Swapping residues in an antibody against a sulfur carrier protein

The starting design is an antibody Fv whose heavy and light chains sit across a helical stretch and a neighbouring loop of the target, the molybdopterin synthase sulfur carrier subunit from Nitrospirota.

Target: MAQVKLFGMLKTLVAGVNILDMPLADGAQVKDLVDALYVQYPTLGELLRQKKVVVSVNQEIAHWETTLAESDEIALLPPFAGGA

Starting design: VH: DVQLQESGPSLVKPSQTLSLTCSVTGDSIDNFAWSWIRKFPGNRLEYMGYVISSGGTYYNPSLKSRISITRDTSKNQYYLDLNSVTTEDTATYYCANFAFDYWGQGTLVTVSA VL: DIVLTQSPATLSVTPGNSVSLSCRASQSIRQPVHWYQQKSHESPRLLIKAASTLVSGIPSRFSGSGSGTDFTLSINSVETEDFGMYFCQQVTDLPYTFGGGTKLEIK

A model of the two together, with the target as the first chain:
Amino acid sequence: MAQVKLFGMLKTLVAGVNILDMPLADGAQVKDLVDALYVQYPTLGELLRQKKVVVSVNQEIAHWETTLAESDEIALLPPFAGGA
Amino acid sequence: DVQLQESGPSLVKPSQTLSLTCSVTGDSIDNFAWSWIRKFPGNRLEYMGYVISSGGTYYNPSLKSRISITRDTSKNQYYLDLNSVTTEDTATYYCANFAFDYWGQGTLVTVSA
Amino acid sequence: DIVLTQSPATLSVTPGNSVSLSCRASQSIRQPVHWYQQKSHESPRLLIKAASTLVSGIPSRFSGSGSGTDFTLSINSVETEDFGMYFCQQVTDLPYTFGGGTKLEIK
């Protein structure tokens, strides 16, 4: 189970839940998390597929091929202007 | 656009391994997780499991160690092996992506002596 | 496993009338169900995601609602192409599970 923290207006896309528990297979990458979120939260998942949500893993901006571990701190942050 | 097609034998004898291929076109299989689903006579659907690009899998506990789902990126295909089949495994088998927005046409596999 | 119970098993309707199909989960589920249509000799067709999100290309006469344990698919003014099987699916916990289906047939 991976714990995914949501920030800002993104919480409204998951009915106000602050943290999601996401089951992922061994060797899962951020793209697999996006796929899982798309199943459960279509609006959030679509924004993730469009790269309109910042994904952070252990307080660093992550890419789709970033490998995830169960102990990783995963955060979803709203889009913003001008950088990370 | 992503398209999926199942292929494999339509008849398998009891105790043998049921082996199916899902051929994917329109995108790389590395971009999604991929599932197998089956529909029994009488309209009961069962989720069998999925595979991701790393080769990591999830299998329905109802299938225990009988199931194997594998992939081959160079062929853009993923596979189902179901061991030690019985007549209870007679079903239409579907491949689909994990998000269920792309489905194959389904292939009927009959398990019969 | 989470069990989904669909009712009624068969629903007879005259085209032009509206219907509601029920899906009840054996426990409260956090993610609302998906809904599929399946006609004879076809693959399941995703209609509704997350109880209420209509899939692109699906007619607006289809809608869904519900949360917790009780979910409903509604078809406003049933058309002849709508007859067939309807399944709900939970995507909260693996293994994902499907309801036993409701057959929508002409009255």

Numbering runs sequentially along each chain, not by an antibody scheme. All structures and binding effects here are model predictions, and experiments might show something different.

Heavy-chain Y50, I52 and S54 lie along the target loop from A25 to A28. Heavy-chain F98 and A99 rest on the helix between target D35 and V39, and heavy-chain D101 forms a salt bridge with target R49. The light chain mainly covers target V39 to P42. Each step makes one swap in the incumbent, the best design so far.

Step 1. Light-chain R30, in CDR-L1, has no lasting contact with the target. Could R30K cost the binder some of its grip?

Result: No, the predicted grip stays about as before, and the incumbent stands. Lysine keeps the positive charge and likewise makes no steady contact.

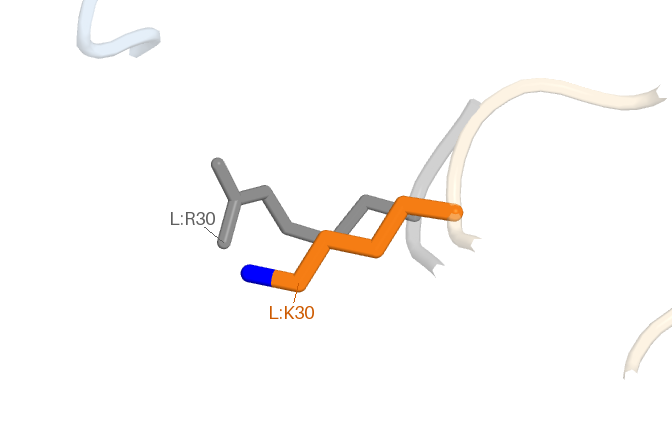
Light-chain R30K, with the old side chain gray and the new one orange; target residues, blue in close-ups, are too distant to appear. Dashes in these pictures mark polar contacts in a single prediction; the description keeps to bonds found in a majority of the models.

Step 2. Heavy-chain T57, in CDR-H2, only grazes target A25. Would T57L be a move backward?

Result: Yes, predicted binding worsens sharply. The variant cannot be placed reliably on the target, so no contacts are available to explain the loss.

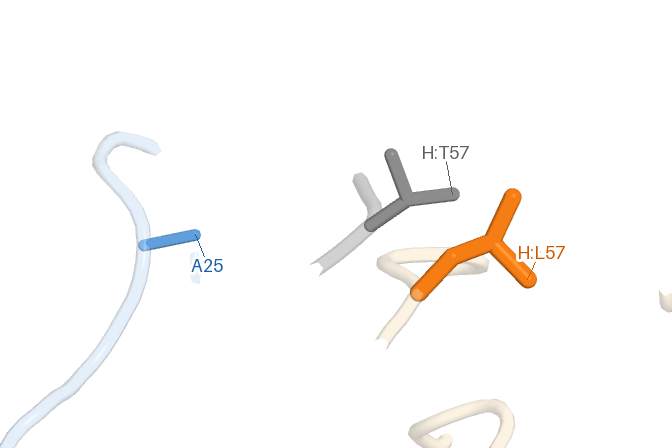
Heavy-chain T57L beside target A25.

Step 3. Heavy-chain G56, also in CDR-H2, brushes target A25 and D26. How does G56A affect the thermodynamic favourability of binding?

Result: Computed favourability falls steeply. Alanine brushes the same residues, and heavy-chain S53 gains a hydrogen bond to target Q29, neither of which explains the fall. The loop may need a backbone shape that glycine adopts most easily.

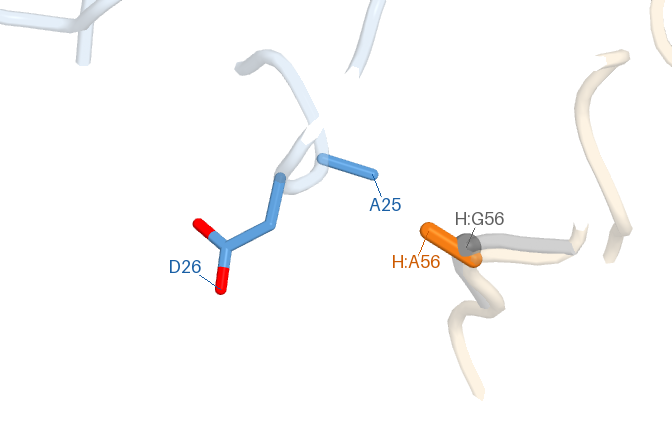
Heavy-chain G56A with target A25 and D26.

Step 4. Heavy-chain I52, in CDR-H2, nestles against target A25, A28 and D32. Could I52S weaken the binder's hold?

Result: Yes, the modelled hold loosens greatly. Serine merely skims D32, while heavy-chain S54 trades its hydrogen bond to the target D26 backbone and its packing on G27 for contact with Q29. Isoleucine's nonpolar bulk probably keeps the two loops seated together.

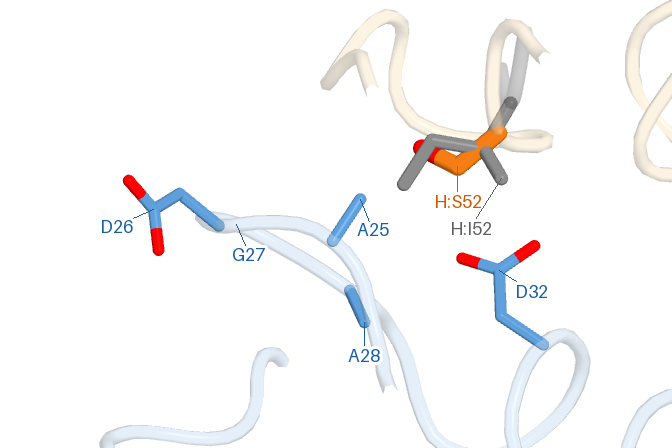
Heavy-chain I52S with target A25 to A28 and D32.

Step 5. Light-chain V91, in CDR-L3, lies against target V39 and Q40, and its backbone hydrogen-bonds to Q40. Would V91A set the binder back?

Result: Yes, binding is predicted to worsen. Alanine keeps the backbone bond but loses the packing, apparently because a methyl group is too short to reach.

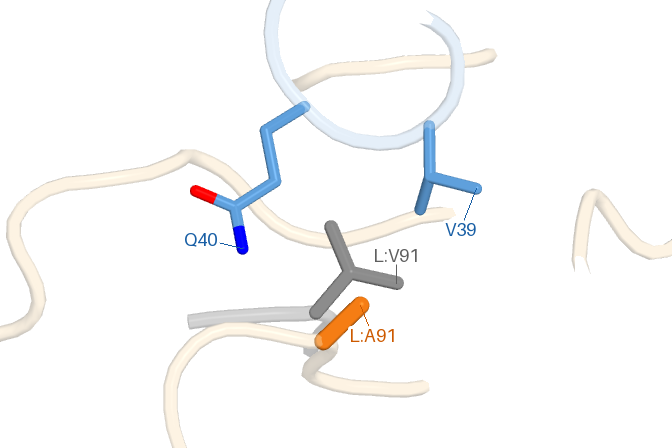
Light-chain V91A with target V39 and Q40.

Step 6. Heavy-chain Y50, in CDR-H2, rests on target A25. What does Y50R do to the favourability of binding?

Result: It goes far down in the prediction. Arginine makes only glancing contact with target P23 and A25. A flexible, charged chain is probably a poor substitute for a ring on this nonpolar patch.

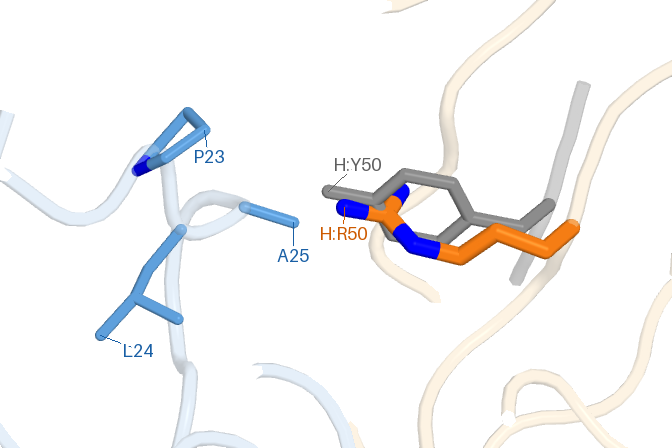
Heavy-chain Y50R near target P23, L24 and A25.

Step 7. Heavy-chain G56 lies just within reach of target A25 and D26. Could G56E cost the binder some grip?

Result: Yes, the predicted grip is far looser, and no dependable bound arrangement emerges. Repulsion from target D26 might contribute, but neutral alanine also fares badly, which suggests that losing glycine is the shared problem.

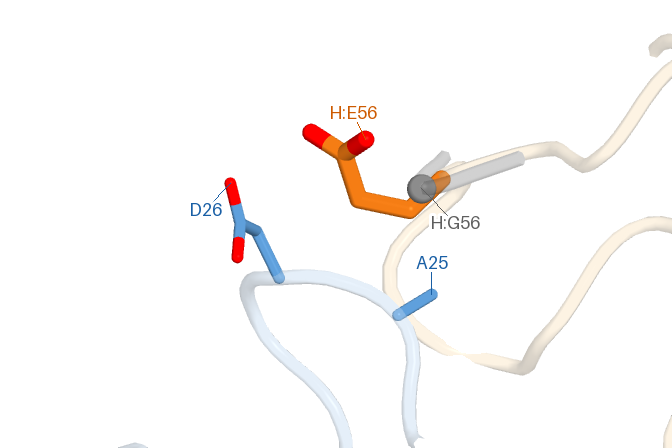
Heavy-chain G56E with target A25 and D26.

Step 8. Heavy-chain I52 contacts target A25, A28 and D32. Would I52L, a swap to its isomer, be a move backward?

Result: Yes, computed binding is much worse. Leucine keeps A28 and D32 but loses A25. Heavy-chain S54 again leaves target D26 and G27 for Q29, and a new hydrogen bond from heavy-chain S53 to target D32 does not compensate. The site seems to need isoleucine's branching as well as its bulk.

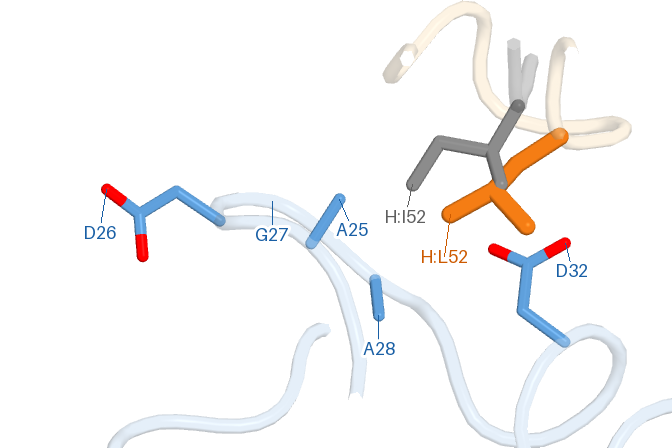
Heavy-chain I52L with target A25 to A28 and D32.

Step 9. Heavy-chain A33, in CDR-H1, hydrogen-bonds through its backbone to target D35. How is the favourability of binding affected by A33I?

Result: It is essentially unaffected in the model, so alanine stays. Isoleucine keeps the bond and adds packing against target D32 and D35, while heavy-chain Y50 gains a hydrogen bond to the target A25 backbone. Covering charged aspartates with hydrocarbon may cost as much as it gains.

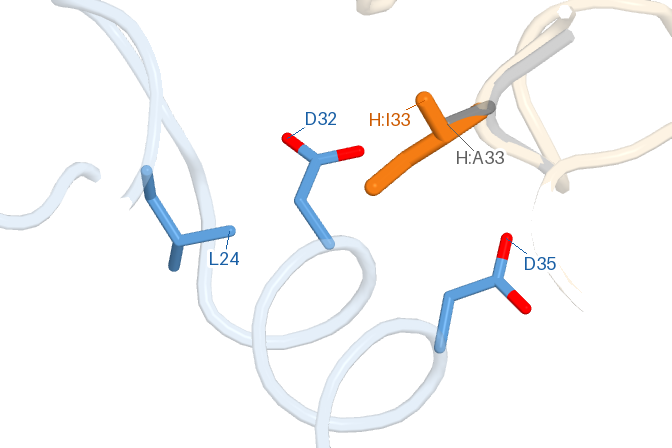
Heavy-chain A33I with target L24, D32 and D35.

Step 10. Light-chain K49, a framework residue, hydrogen-bonds to target Y38 and leans on P42. Could K49M loosen the binder's grip?

Result: No, the predicted grip tightens, and K49M joins the incumbent. Methionine gives up the hydrogen bond and packs against both Y38 and P42. These rings probably suit a nonpolar partner, which avoids the cost of stripping water from a charge.

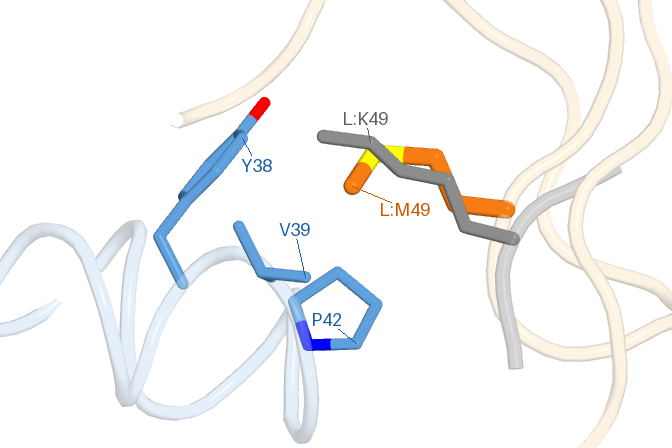
Light-chain K49M with target Y38, V39 and P42.

Step 11. Light-chain T53, in CDR-L2, makes no persistent target contact. Would T53Q be a setback?

Result: No, the prediction is more like standing still, and threonine stays. Glutamine reaches target P42 and hydrogen-bonds to T43, but that bond may simply replace one with water.

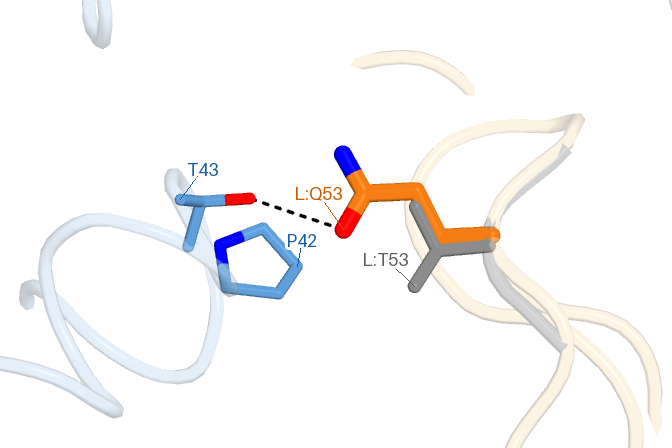
Light-chain T53Q with target P42 and T43.

Step 12. In the incumbent, light-chain V91 presses on target V39 and bonds through its backbone to Q40. How does V91P change the favourability of binding?

Result: Predicted favourability drops a long way. As with alanine, the backbone bond survives and the packing goes. Proline's rigid ring may also strain CDR-L3.

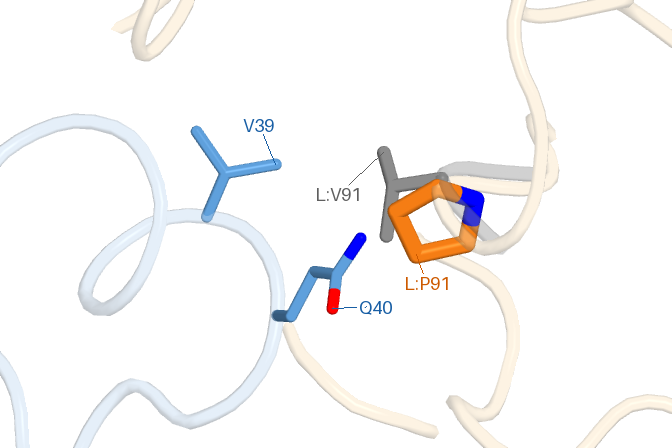
Light-chain V91P with target V39 and Q40.

Step 13. Heavy-chain Y50 still sits against target A25. Could Y50S cost the binder some of its hold?

Result: Yes, the expected hold is far weaker, and the bound position becomes uncertain. Taken with the arginine swap, this suggests that the ring matters, since a hydroxyl on a short side chain does not replace it.

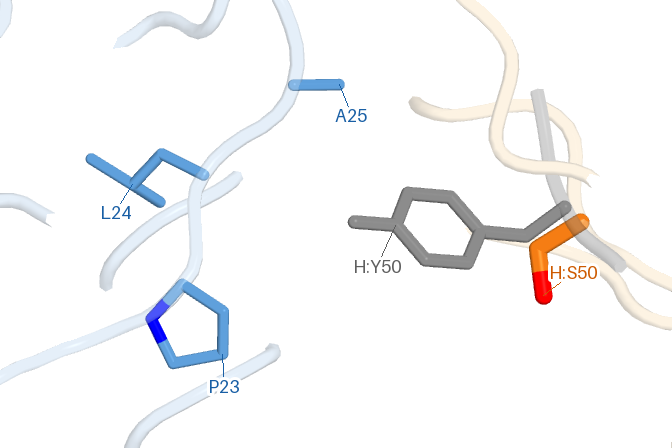
Heavy-chain Y50S near target P23, L24 and A25.

Step 14. Light-chain P32, in CDR-L1, has no stable contact with the target. Would P32H take the binder backward?

Result: No, predicted binding moves forward, and P32H is carried on alongside K49M. Histidine packs against target Q40 and hydrogen-bonds to Y41, taking over both roles from light-chain Q31. Heavy-chain F100 replaces F98 against target V39, and light-chain T53 now meets target P42. A polar ring may serve this spot better than a flexible glutamine, though the surrounding shifts could also contribute.

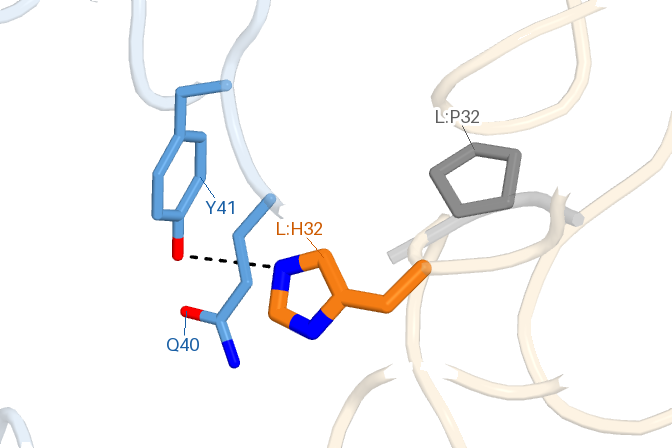
Light-chain P32H with target Q40 and Y41.

Step 15. Heavy-chain F32, in CDR-H1, skims target D35 and R49. What happens to the favourability of binding with F32L?

Result: Computed favourability is about level, and the incumbent stands. Leucine grazes only D35, and contact with target V39 passes from heavy-chain F100 back to F98. The ring at position 32 appears to add little.

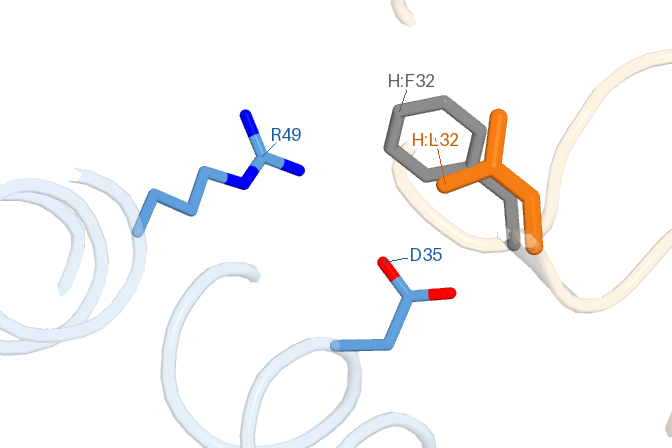
Heavy-chain F32L with target D35 and R49.

Step 16. Light-chain T92, in CDR-L3, makes a backbone hydrogen bond to target Q40. Could T92A give away some grip?

Result: No, the modelled grip stays much the same, and the swap is not kept. The bond persists, presumably because it needs no particular side chain. Light-chain H32 exchanges its hydrogen bond to target Y41 for packing there and a bond to the Q40 backbone, while heavy-chain F98 regains target V39.

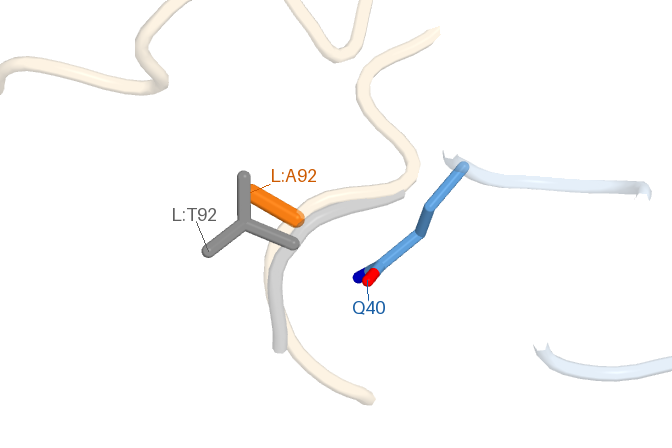
Light-chain T92A beside target Q40.

Step 17. Heavy-chain F98, in CDR-H3, lies on target D35 and A36. Would F98Y be a move backward?

Result: No, predicted binding holds roughly steady, and phenylalanine stays. Tyrosine covers the same residues, and light-chain M49 picks up contact with target V39. The shared ring probably does the work.

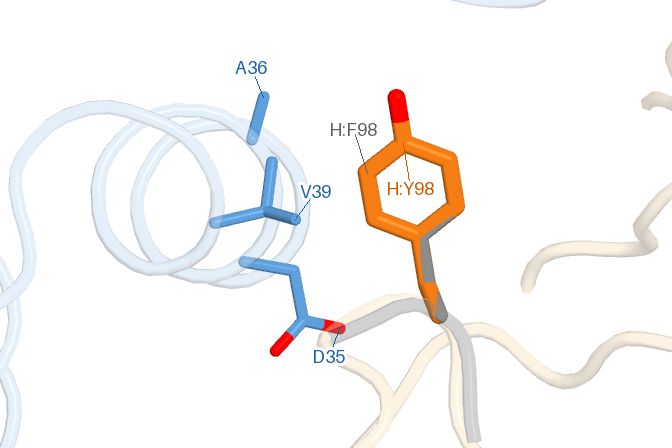
Heavy-chain F98Y with target D35, A36 and V39.

Step 18. With light-chain H32 in place, light-chain T53 rests against target P42. How does T53Q affect the favourability of binding in this setting?

Result: It is again about unchanged in the prediction, so the incumbent stands. Glutamine keeps the P42 contact and hydrogen-bonds to target T43, and light-chain M49 also meets target V39. Competition from water may again offset the added bond.

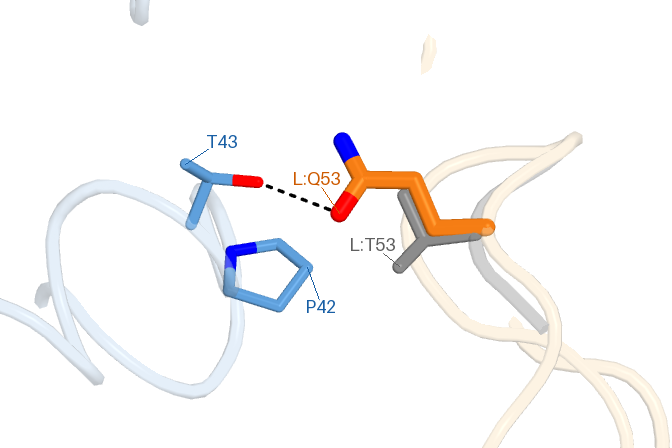
Light-chain T53Q beside target P42 and T43.

The best design overall carries light-chain K49M/P32H. It is predicted to bind better than the start, with a confidently modelled interface.

Final design: VH: DVQLQESGPSLVKPSQTLSLTCSVTGDSIDNFAWSWIRKFPGNRLEYMGYVISSGGTYYNPSLKSRISITRDTSKNQYYLDLNSVTTEDTATYYCANFAFDYWGQGTLVTVSA VL: DIVLTQSPATLSVTPGNSVSLSCRASQSIRQHVHWYQQKSHESPRLLIMAASTLVSGIPSRFSGSGSGTDFTLSINSVETEDFGMYFCQQVTDLPYTFGGGTKLEIK

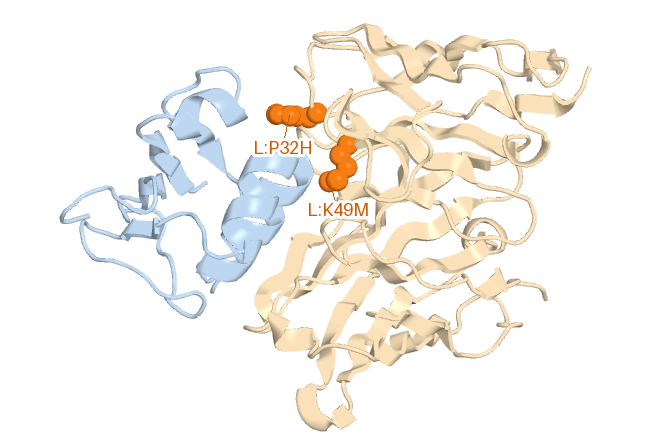
The whole final complex, with the target pale blue, the binder pale orange and the side chains of light-chain K49M/P32H as orange spheres.

Along the target's A25 to A28 loop, the predictions favor keeping CDR-H2 as it starts: an aromatic ring at heavy-chain 50, isoleucine at 52, glycine at 56 and threonine at 57, with S54 bonding to the target backbone. Nearby, the heavy-chain D30 and A33 backbones bond to target K31 and D35, heavy-chain F98, A99 and F100 cover the helix, and heavy-chain D101 pairs with target R49. Phenylalanine and tyrosine serve about equally at heavy-chain 98.

Around target Y38 to P42, the predictions favor nonpolar methionine at light-chain 49, a ring that can pack and hydrogen-bond at light-chain 32, and valine at light-chain 91 to reach target V39. They argue against alanine or proline at light-chain 91, and against even modest swaps such as heavy-chain I52L or G56A. Extra contacts alone, as at heavy-chain 33 or light-chain 53, bring no clear predicted gain.